# Mutating a nanobody against YedF

The surface this nanobody covers on YedF, a bacterial selenium metabolism protein, is built around an exposed loop that runs into a short strand, with helices alongside. It mixes charged side chains, many of them acidic, with small hydrophobic patches and accessible backbone.

Target: MGGTVVVMHAAELGRGDEVLGAKLAGSFLRTLAAVEPKPEAIVFYNAAVKLLAPESAALEALRQLEDAGVELLACVTCLEHFELTERLALGEVSNMRDIVQRLNAAAKVLTV

Starting nanobody: EVQLVESGGGLVQAGESLRLSCAASGSISSIGTAGWYRQPPGKQREGVAAIVADGVTWYAESVKGRFAISKANAKNTVYLQMNSLRPEDTAVYYCKVLYRLKSYWGQGTQVTVSS

Folding the sequences together gives this model.
Amino acid sequence: MGGTVVVMHAAELGRGDEVLGAKLAGSFLRTLAAVEPKPEAIVFYNAAVKLLAPESAALEALRQLEDAGVELLACVTCLEHFELTERLALGEVSNMRDIVQRLNAAAKVLTV
Amino acid sequence: EVQLVESGGGLVQAGESLRLSCAASGSISSIGTAGWYRQPPGKQREGVAAIVADGVTWYAESVKGRFAISKANAKNTVYLQMNSLRPEDTAVYYCKVLYRLKSYWGQGTQVTVSS
């Protein structure tokens, strides 16, 4: 279903236990890939851009989301900070102008 | 601008192999991240494999162990070696290159696997 944008701002869900948070991030993405409706896009900024690197355990779920038409948008400033601009295995490079426009136009924004 | 041309597609029998090539030309000095996508008949385009600038690779589960992505930077060319082909691998195959923060796509090459 269109109109929803998901924001991921870390490679972990929640603040607290890092190992649990990473496990929850994987569970969230796998579940999102398996259920309907799907968001129109997922925005990745800060450390969340690491989820799109080739070593990420989340790539199969993210591939399924992309295959289903979910745009995967990685913040360029964040990619540059983590030296990942040439290591993005899935998704597209985006910028703050595009991201803000997408968030402003969304019917619903879910920040996780 | 950057242009991508895929080649190497065709009709093969199940169990056979095929190698796809994607040649990048134009204003490009080297290939960074590159990948292959495919669009089966009547379905959405789906990701198949990726190779990033330092040579690390990633594969979709459906092709892992059967397909191999590689690149030859001196030739600005990306390859997809497809082994043990199955009828469900039938699709138009597209290459994608991320160069200087922009994604470029080829026009596609048809792969048909008959049983």

Every structure and binding effect here comes from computation, not measurement. Each design mutates the best sequence so far, called the reference. Residues are numbered sequentially along each chain, not by an antibody scheme, and CDR1, CDR2 and CDR3 are the nanobody's binding loops.

## V56S+W58Y

In the binder's CDR2, V56 rests against target P54, while W58 lies across target L59, R63 and L90. There is reason to expect that V56S+W58Y makes binding much weaker. No reliable bound structure emerges, but both side chains shrink, so lost hydrophobic contact is a plausible cause.

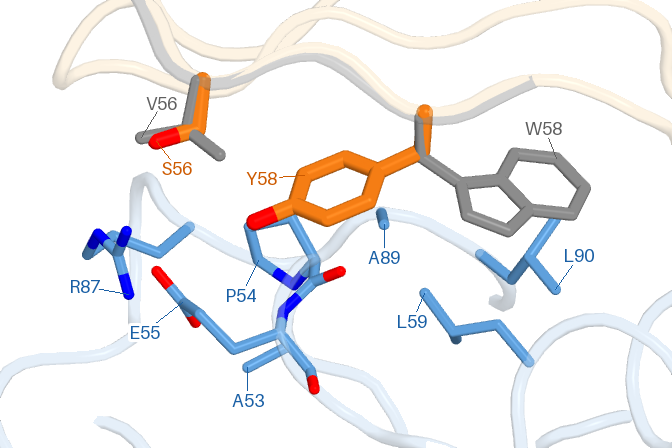
W58Y and V56S overlaid on the reference pose near target P54, L59 and L90, with old side chains gray, new ones orange and target residues blue. These views use one predicted model apiece and draw its polar contacts as dashes; the text counts only contacts that most of the models share.

## T33D+D54G+S103Y

T33 in CDR1 hydrogen-bonds to the backbone of target E86, D54 in CDR2 forms a salt bridge with target R87, and S103 in CDR3 hydrogen-bonds to target E92. For this variant, the interface is predicted to bind far worse. Its placement is uncertain, though removing a salt bridge and adding an acid near target E86 could both hurt.

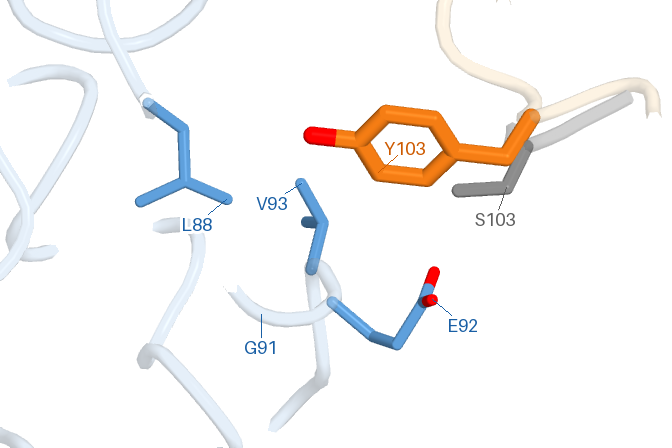
S103Y overlaid on the reference pose near target E92 and V93.

## L98F+S103N

In CDR3, L98 sits against target L88 and V93, and S103 bonds to target E92. If you make L98F+S103N, predicted binding drops sharply. The new contacts cannot be read with confidence. Phenylalanine is still hydrophobic, but its rigid ring may not fit where leucine does.

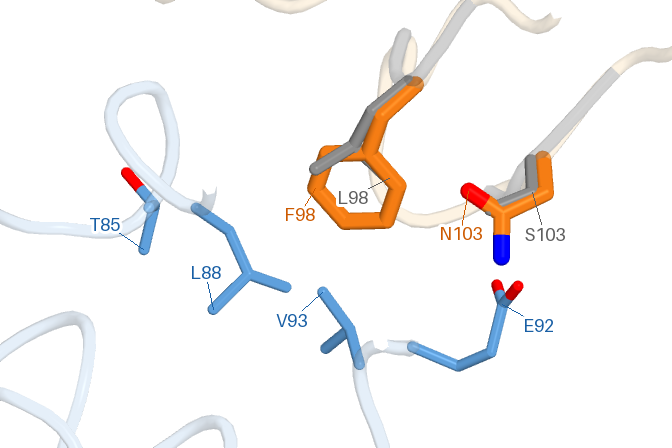
L98F and S103N overlaid on the reference pose near target L88, E92 and V93.

## A53L+L98F+L101T

Binder A53 touches target E86 and shares a backbone hydrogen bond with it. In CDR3, L98 covers target L88 and V93, and L101 covers target V76, T85 and V93. Under these mutations, modelled affinity falls steeply. There is no dependable pose, but changing both leucines probably disturbs their shared hydrophobic patch.

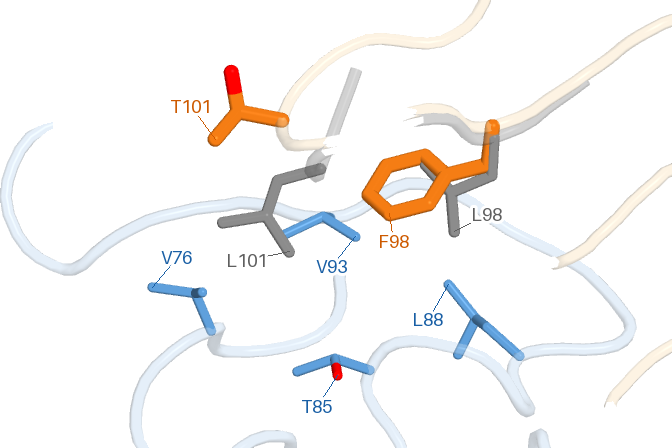
L101T and L98F overlaid on the reference pose near target V76, L88 and V93.

## I31F+T33R

In CDR1, I31 has no lasting target contact, and T33 bonds to the backbone of target E86. There is reason to expect that I31F+T33R makes binding stronger, and it becomes the reference.

R33 hydrogen-bonds to the backbone of target L88, L90 and G91 and lies against A89 and L90, while F31 only grazes target E86. Binder V52 takes over from A50 in packing against target A89. Binder Y37 loses its packing against target E66, and K96 its bond to target G91.

Arginine's reach and multiple hydrogen-bond donors suit a loop with exposed carbonyls. That makes it the likelier contributor, although neither mutation is tested alone.

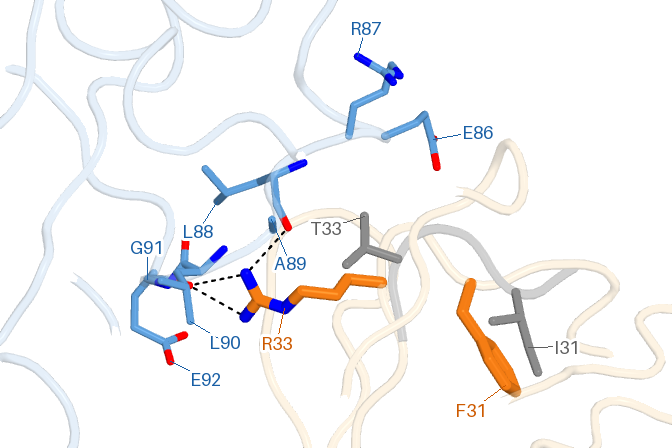
T33R and I31F beside target residues E86 through E92.

## A53T+L101F

Binder A53 holds target E86 through backbone bonding and packing, and L101 now touches target T85 and V93. For the A53T+L101F variant, the computed interface binds far worse than the new reference. The geometry is unresolved, but both replacements add bulk, so crowding is possible.

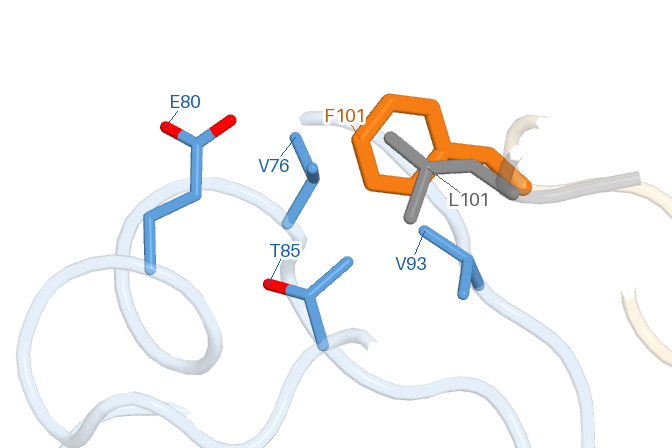
L101F with target V76, E80, T85 and V93.

## F31R+R33S+V52K

Binder F31 grazes target E86, R33 grips the target backbone at L88, L90 and G91, and V52 nestles among target P54, R87 and A89. If you make these mutations, expected binding goes far down, with no trustworthy pose. Serine probably cannot match arginine's reach, and lysine may be repelled by target R87.

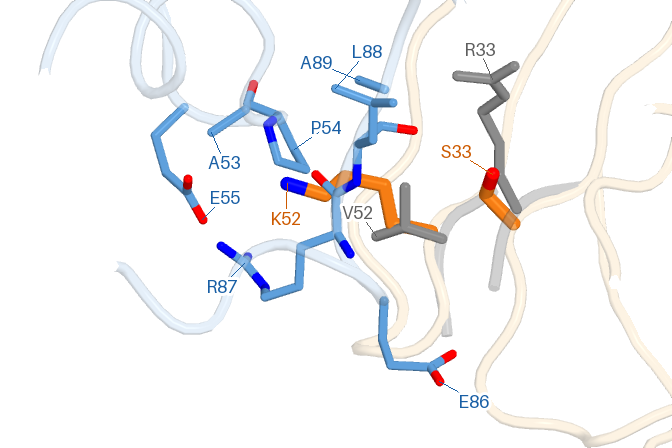
V52K and R33S overlaid on the reference pose near target P54, R87 and A89.

## F31Y+G32E+L101A

In CDR1, F31 brushes target E86, and G32 brushes both E86 and R87. Binder L101 rests on target T85 and V93. Under F31Y+G32E+L101A, predicted affinity drops a long way. No convincing complex is available, but glutamate may repel target E86, and alanine gives up most of leucine's hydrophobic surface.

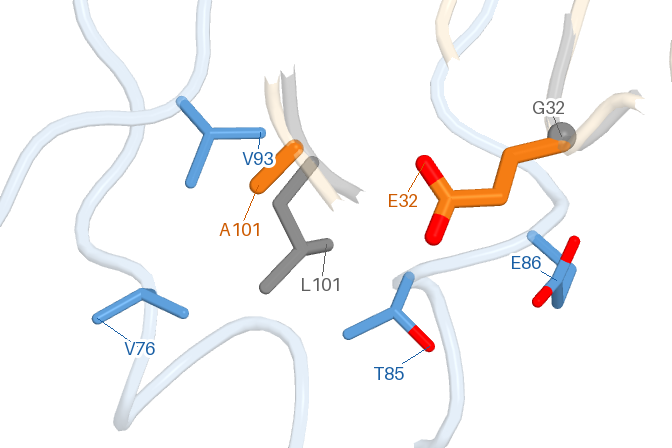
L101A and G32E overlaid on the reference pose near target T85, E86 and V93.

## R33M+V52E+L98I

Binder R33 bonds to the target loop's backbone, V52 contacts target P54, R87 and A89, and L98 contacts target L88 and V93. There is reason to expect much weaker binding from this combination. The pose is uncertain. Methionine cannot donate arginine's side-chain hydrogen bonds, and glutamate puts charge into a packed site, either of which could explain it.

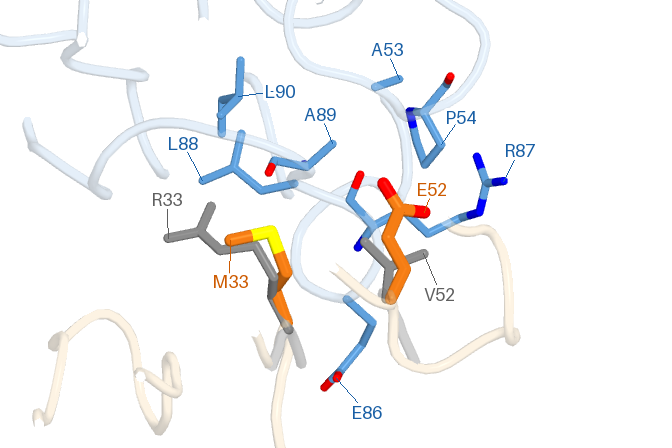
R33M and V52E overlaid on the reference pose near target P54, R87, A89 and L90.

## G32I+Y59T+L98Q

Binder G32 lightly touches target E86 and R87, Y59 in CDR2 skims target E60, and L98 covers target L88 and V93. For this variant, the interface is modelled to bind far worse.

I32 presses against target E86, T59 has no stable contact, and Q98 keeps target V93 but loses L88. Binder R33 shifts its packing from target A89 and L90 to L88, and A50 replaces V52 against target A89. A polar residue on the hydrophobic patch may be to blame, or bulk at binder position 32 may displace its neighbors.

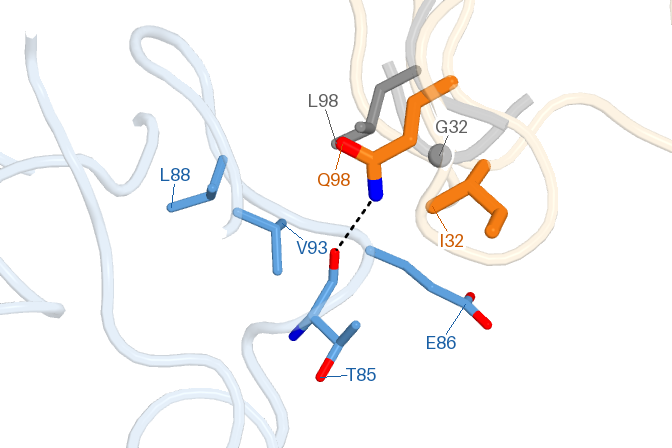
L98Q and G32I with target E86, L88 and V93.

## D54S+L101D+S103G

Binder D54 pairs with target R87, L101 lies on target T85 and V93, and S103 bonds to target E92. If you make all three mutations, computed binding falls heavily. No clear arrangement emerges, but losing polar contacts while placing an acid on a hydrophobic surface is probably costly.

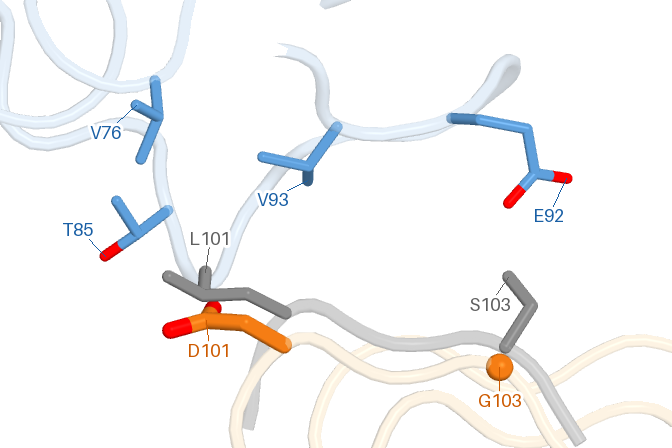
L101D and S103G overlaid on the reference pose near target V76, E92 and V93.

## R33Y+A53V

Both binder residues hold the target's backbone, R33 at L88, L90 and G91, and A53 at E86. Under R33Y+A53V, affinity is expected to go far down. The binder cannot be placed reliably. Tyrosine is unlikely to reproduce arginine's bonding, and branched valine may crowd target E86.

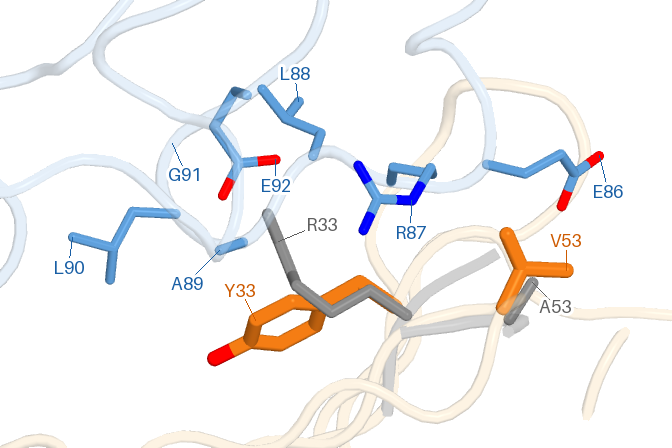
R33Y and A53V overlaid on the reference pose along target E86 through E92.

## A53V+L98A+S103R

Binder A53 meets target E86, L98 covers target L88 and V93, and S103 bonds to target E92. There is reason to expect that these mutations weaken binding greatly. The contacts are unresolved. Arginine should suit the nearby acid, so suspicion falls more on the shortened residue 98 or the enlarged residue 53.

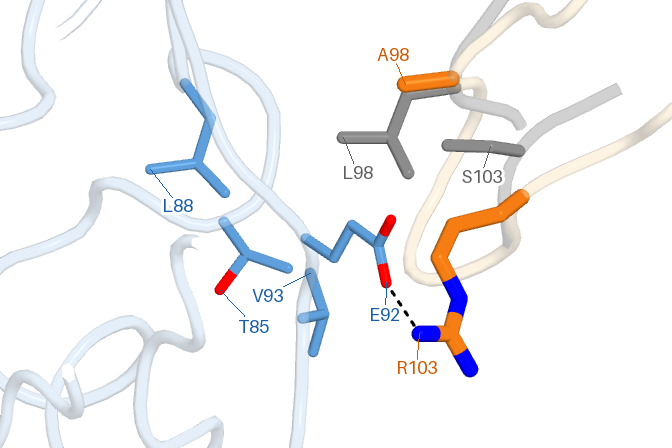
S103R and L98A with target L88, E92 and V93.

## S30G+R33N

In CDR1, S30 makes no consistent contact, while R33 bonds to target L88, L90 and G91. For the S30G+R33N variant, the interface is predicted to bind worse.

G30 also lacks a lasting contact. N33 leans on target E86 and bonds to the backbone of R87 and L88. Binder V52, L98 and L101 lose packing against target A89, L88 and V93 respectively, while binder A50, E61 and K96 gain contacts with target A89, E60 and G91. The shorter asparagine seems to hold the loop differently, at the expense of hydrophobic packing.

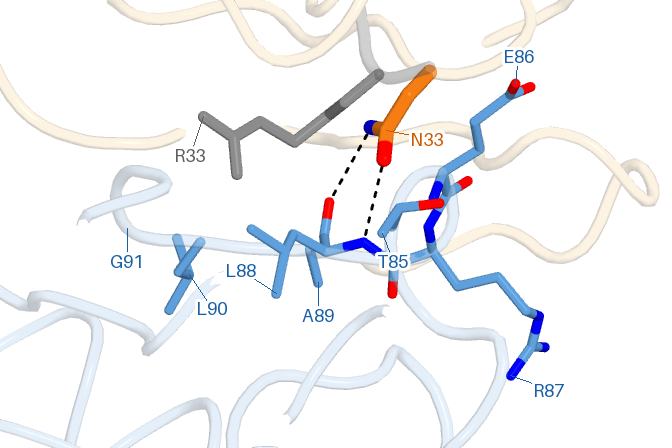
R33N beside target residues T85 through G91.

## V52N+S103R

Binder V52 sits among target P54, R87 and A89, and S103 bonds to target E92. If you make V52N+S103R, modelled binding declines sharply. Without a credible pose the cause is unclear, though a polar amide may be a poor substitute for a packed valine.

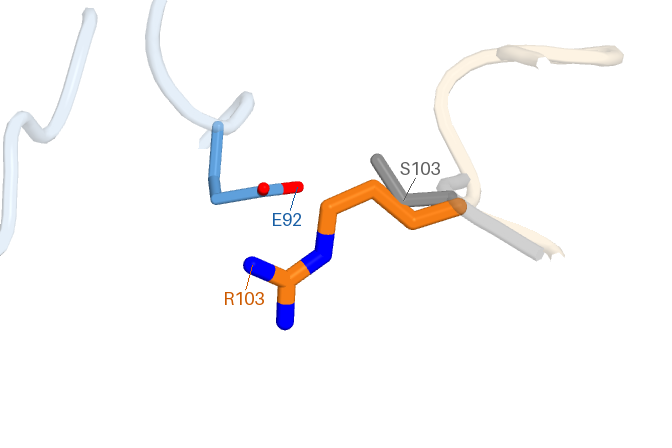
S103R overlaid on the reference pose near target E92.

## W58I+K96N+L98W

Binder W58 lies against target R63 and L90 and bonds to the backbone of A89. In CDR3, K96 forms a salt bridge with target E92, and L98 touches target L88 and V93. Under these mutations, predicted affinity plunges, and no firm pose is found. Isoleucine lacks tryptophan's broad ring and hydrogen-bond donor, while tryptophan may be too large at position 98.

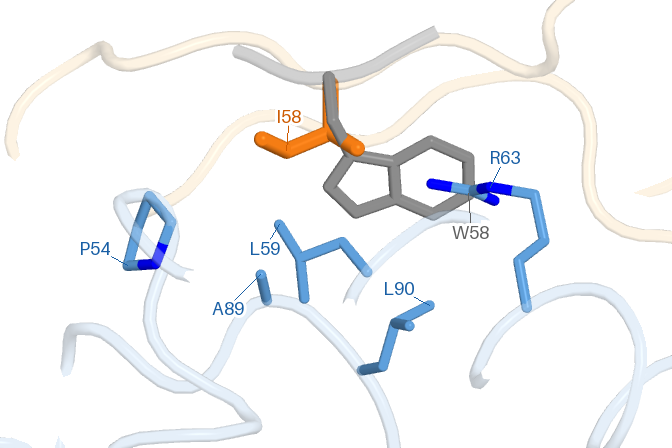
W58I with target L59, R63, A89 and L90.

## G32A+K96T+S103R

Binder G32 skims target E86 and R87. K96 and S103 both engage target E92, by a salt bridge and a hydrogen bond respectively. There is reason to expect that G32A+K96T+S103R makes binding stronger, and all three mutations join the reference.

R103 lies against target E92 and forms salt bridges with both E92 and E66, while T96 makes no persistent contact. A32 packs against target E86 as binder A53 stops doing so. Binder Y37 and L101 regain packing against target E66 and V76.

Arginine appears to take over the lysine's job and reach a second acid. The earlier S103R designs keep K96, a possible source of repulsion, and also alter V52 or L98. Either difference could explain the contrast, so no single mutation earns the credit.

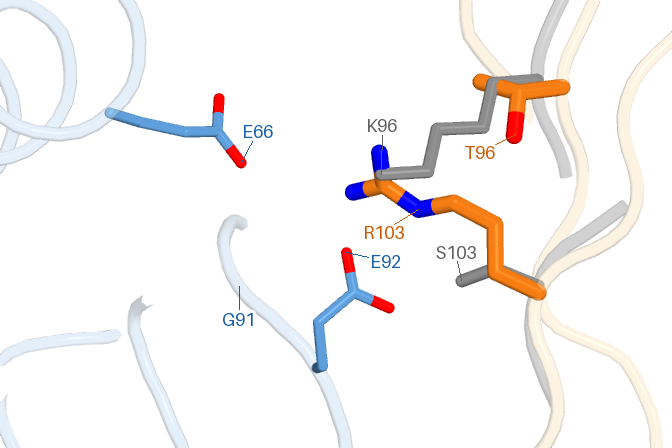
S103R and K96T with target E66, G91 and E92.

## A50F+L98S

A50 in CDR2 just reaches target A89, and binder L98 covers target L88 and V93. For this variant, the interface is expected to bind far worse. Its structure is uncertain, but phenylalanine may crowd the target loop while serine leaves the hydrophobic patch uncovered.

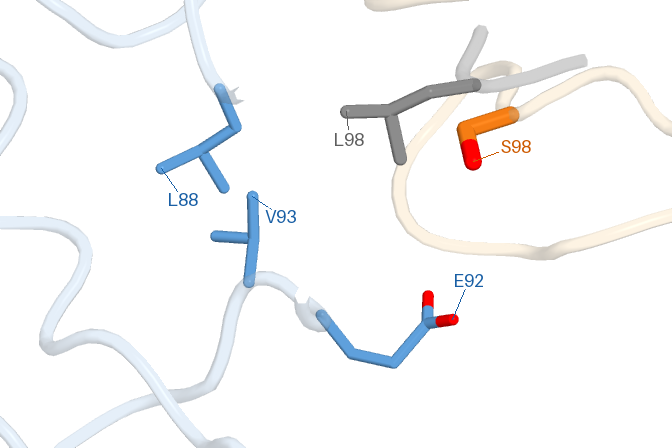
L98S with target L88, E92 and V93.

## I31F+G32A+T33R+K96T+S103R

The best design carries these five mutations and is predicted to bind far better than the starting nanobody, with a confidently modelled interface.

Final sequence: EVQLVESGGGLVQAGESLRLSCAASGSISSFARAGWYRQPPGKQREGVAAIVADGVTWYAESVKGRFAISKANAKNTVYLQMNSLRPEDTAVYYCTVLYRLKRYWGQGTQVTVSS

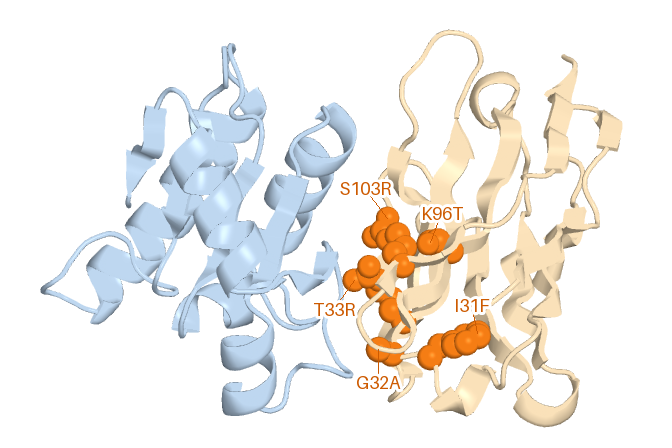
The whole final complex, with the target pale blue, the binder pale orange and side chains that differ from the start as orange spheres.

## What YedF wants from a binder

The predictions favor two binder arginines: one at 33 to hydrogen-bond to the target backbone around L88 to G91, and one at 103 to bridge target E66 and E92. The latter helps only in the design that also has alanine at 32 and threonine at 96.

Around them, the favored binder keeps its hydrophobic contacts: V52, V56 and W58 over target P54, A89 and L90, and leucines at 98 and 101 over target V76, L88 and V93. It also retains a small A53 beside target E86, an acidic D54 opposite target R87, and framework contacts from Y37, E46 and G47 to target E66 and D67.

The predictions argue against replacing R33, enlarging A53, making position 52 polar, or swapping out W58, L98 or L101, even for other hydrophobic residues. Because every design changes several positions at once, these are recurring patterns rather than isolated effects.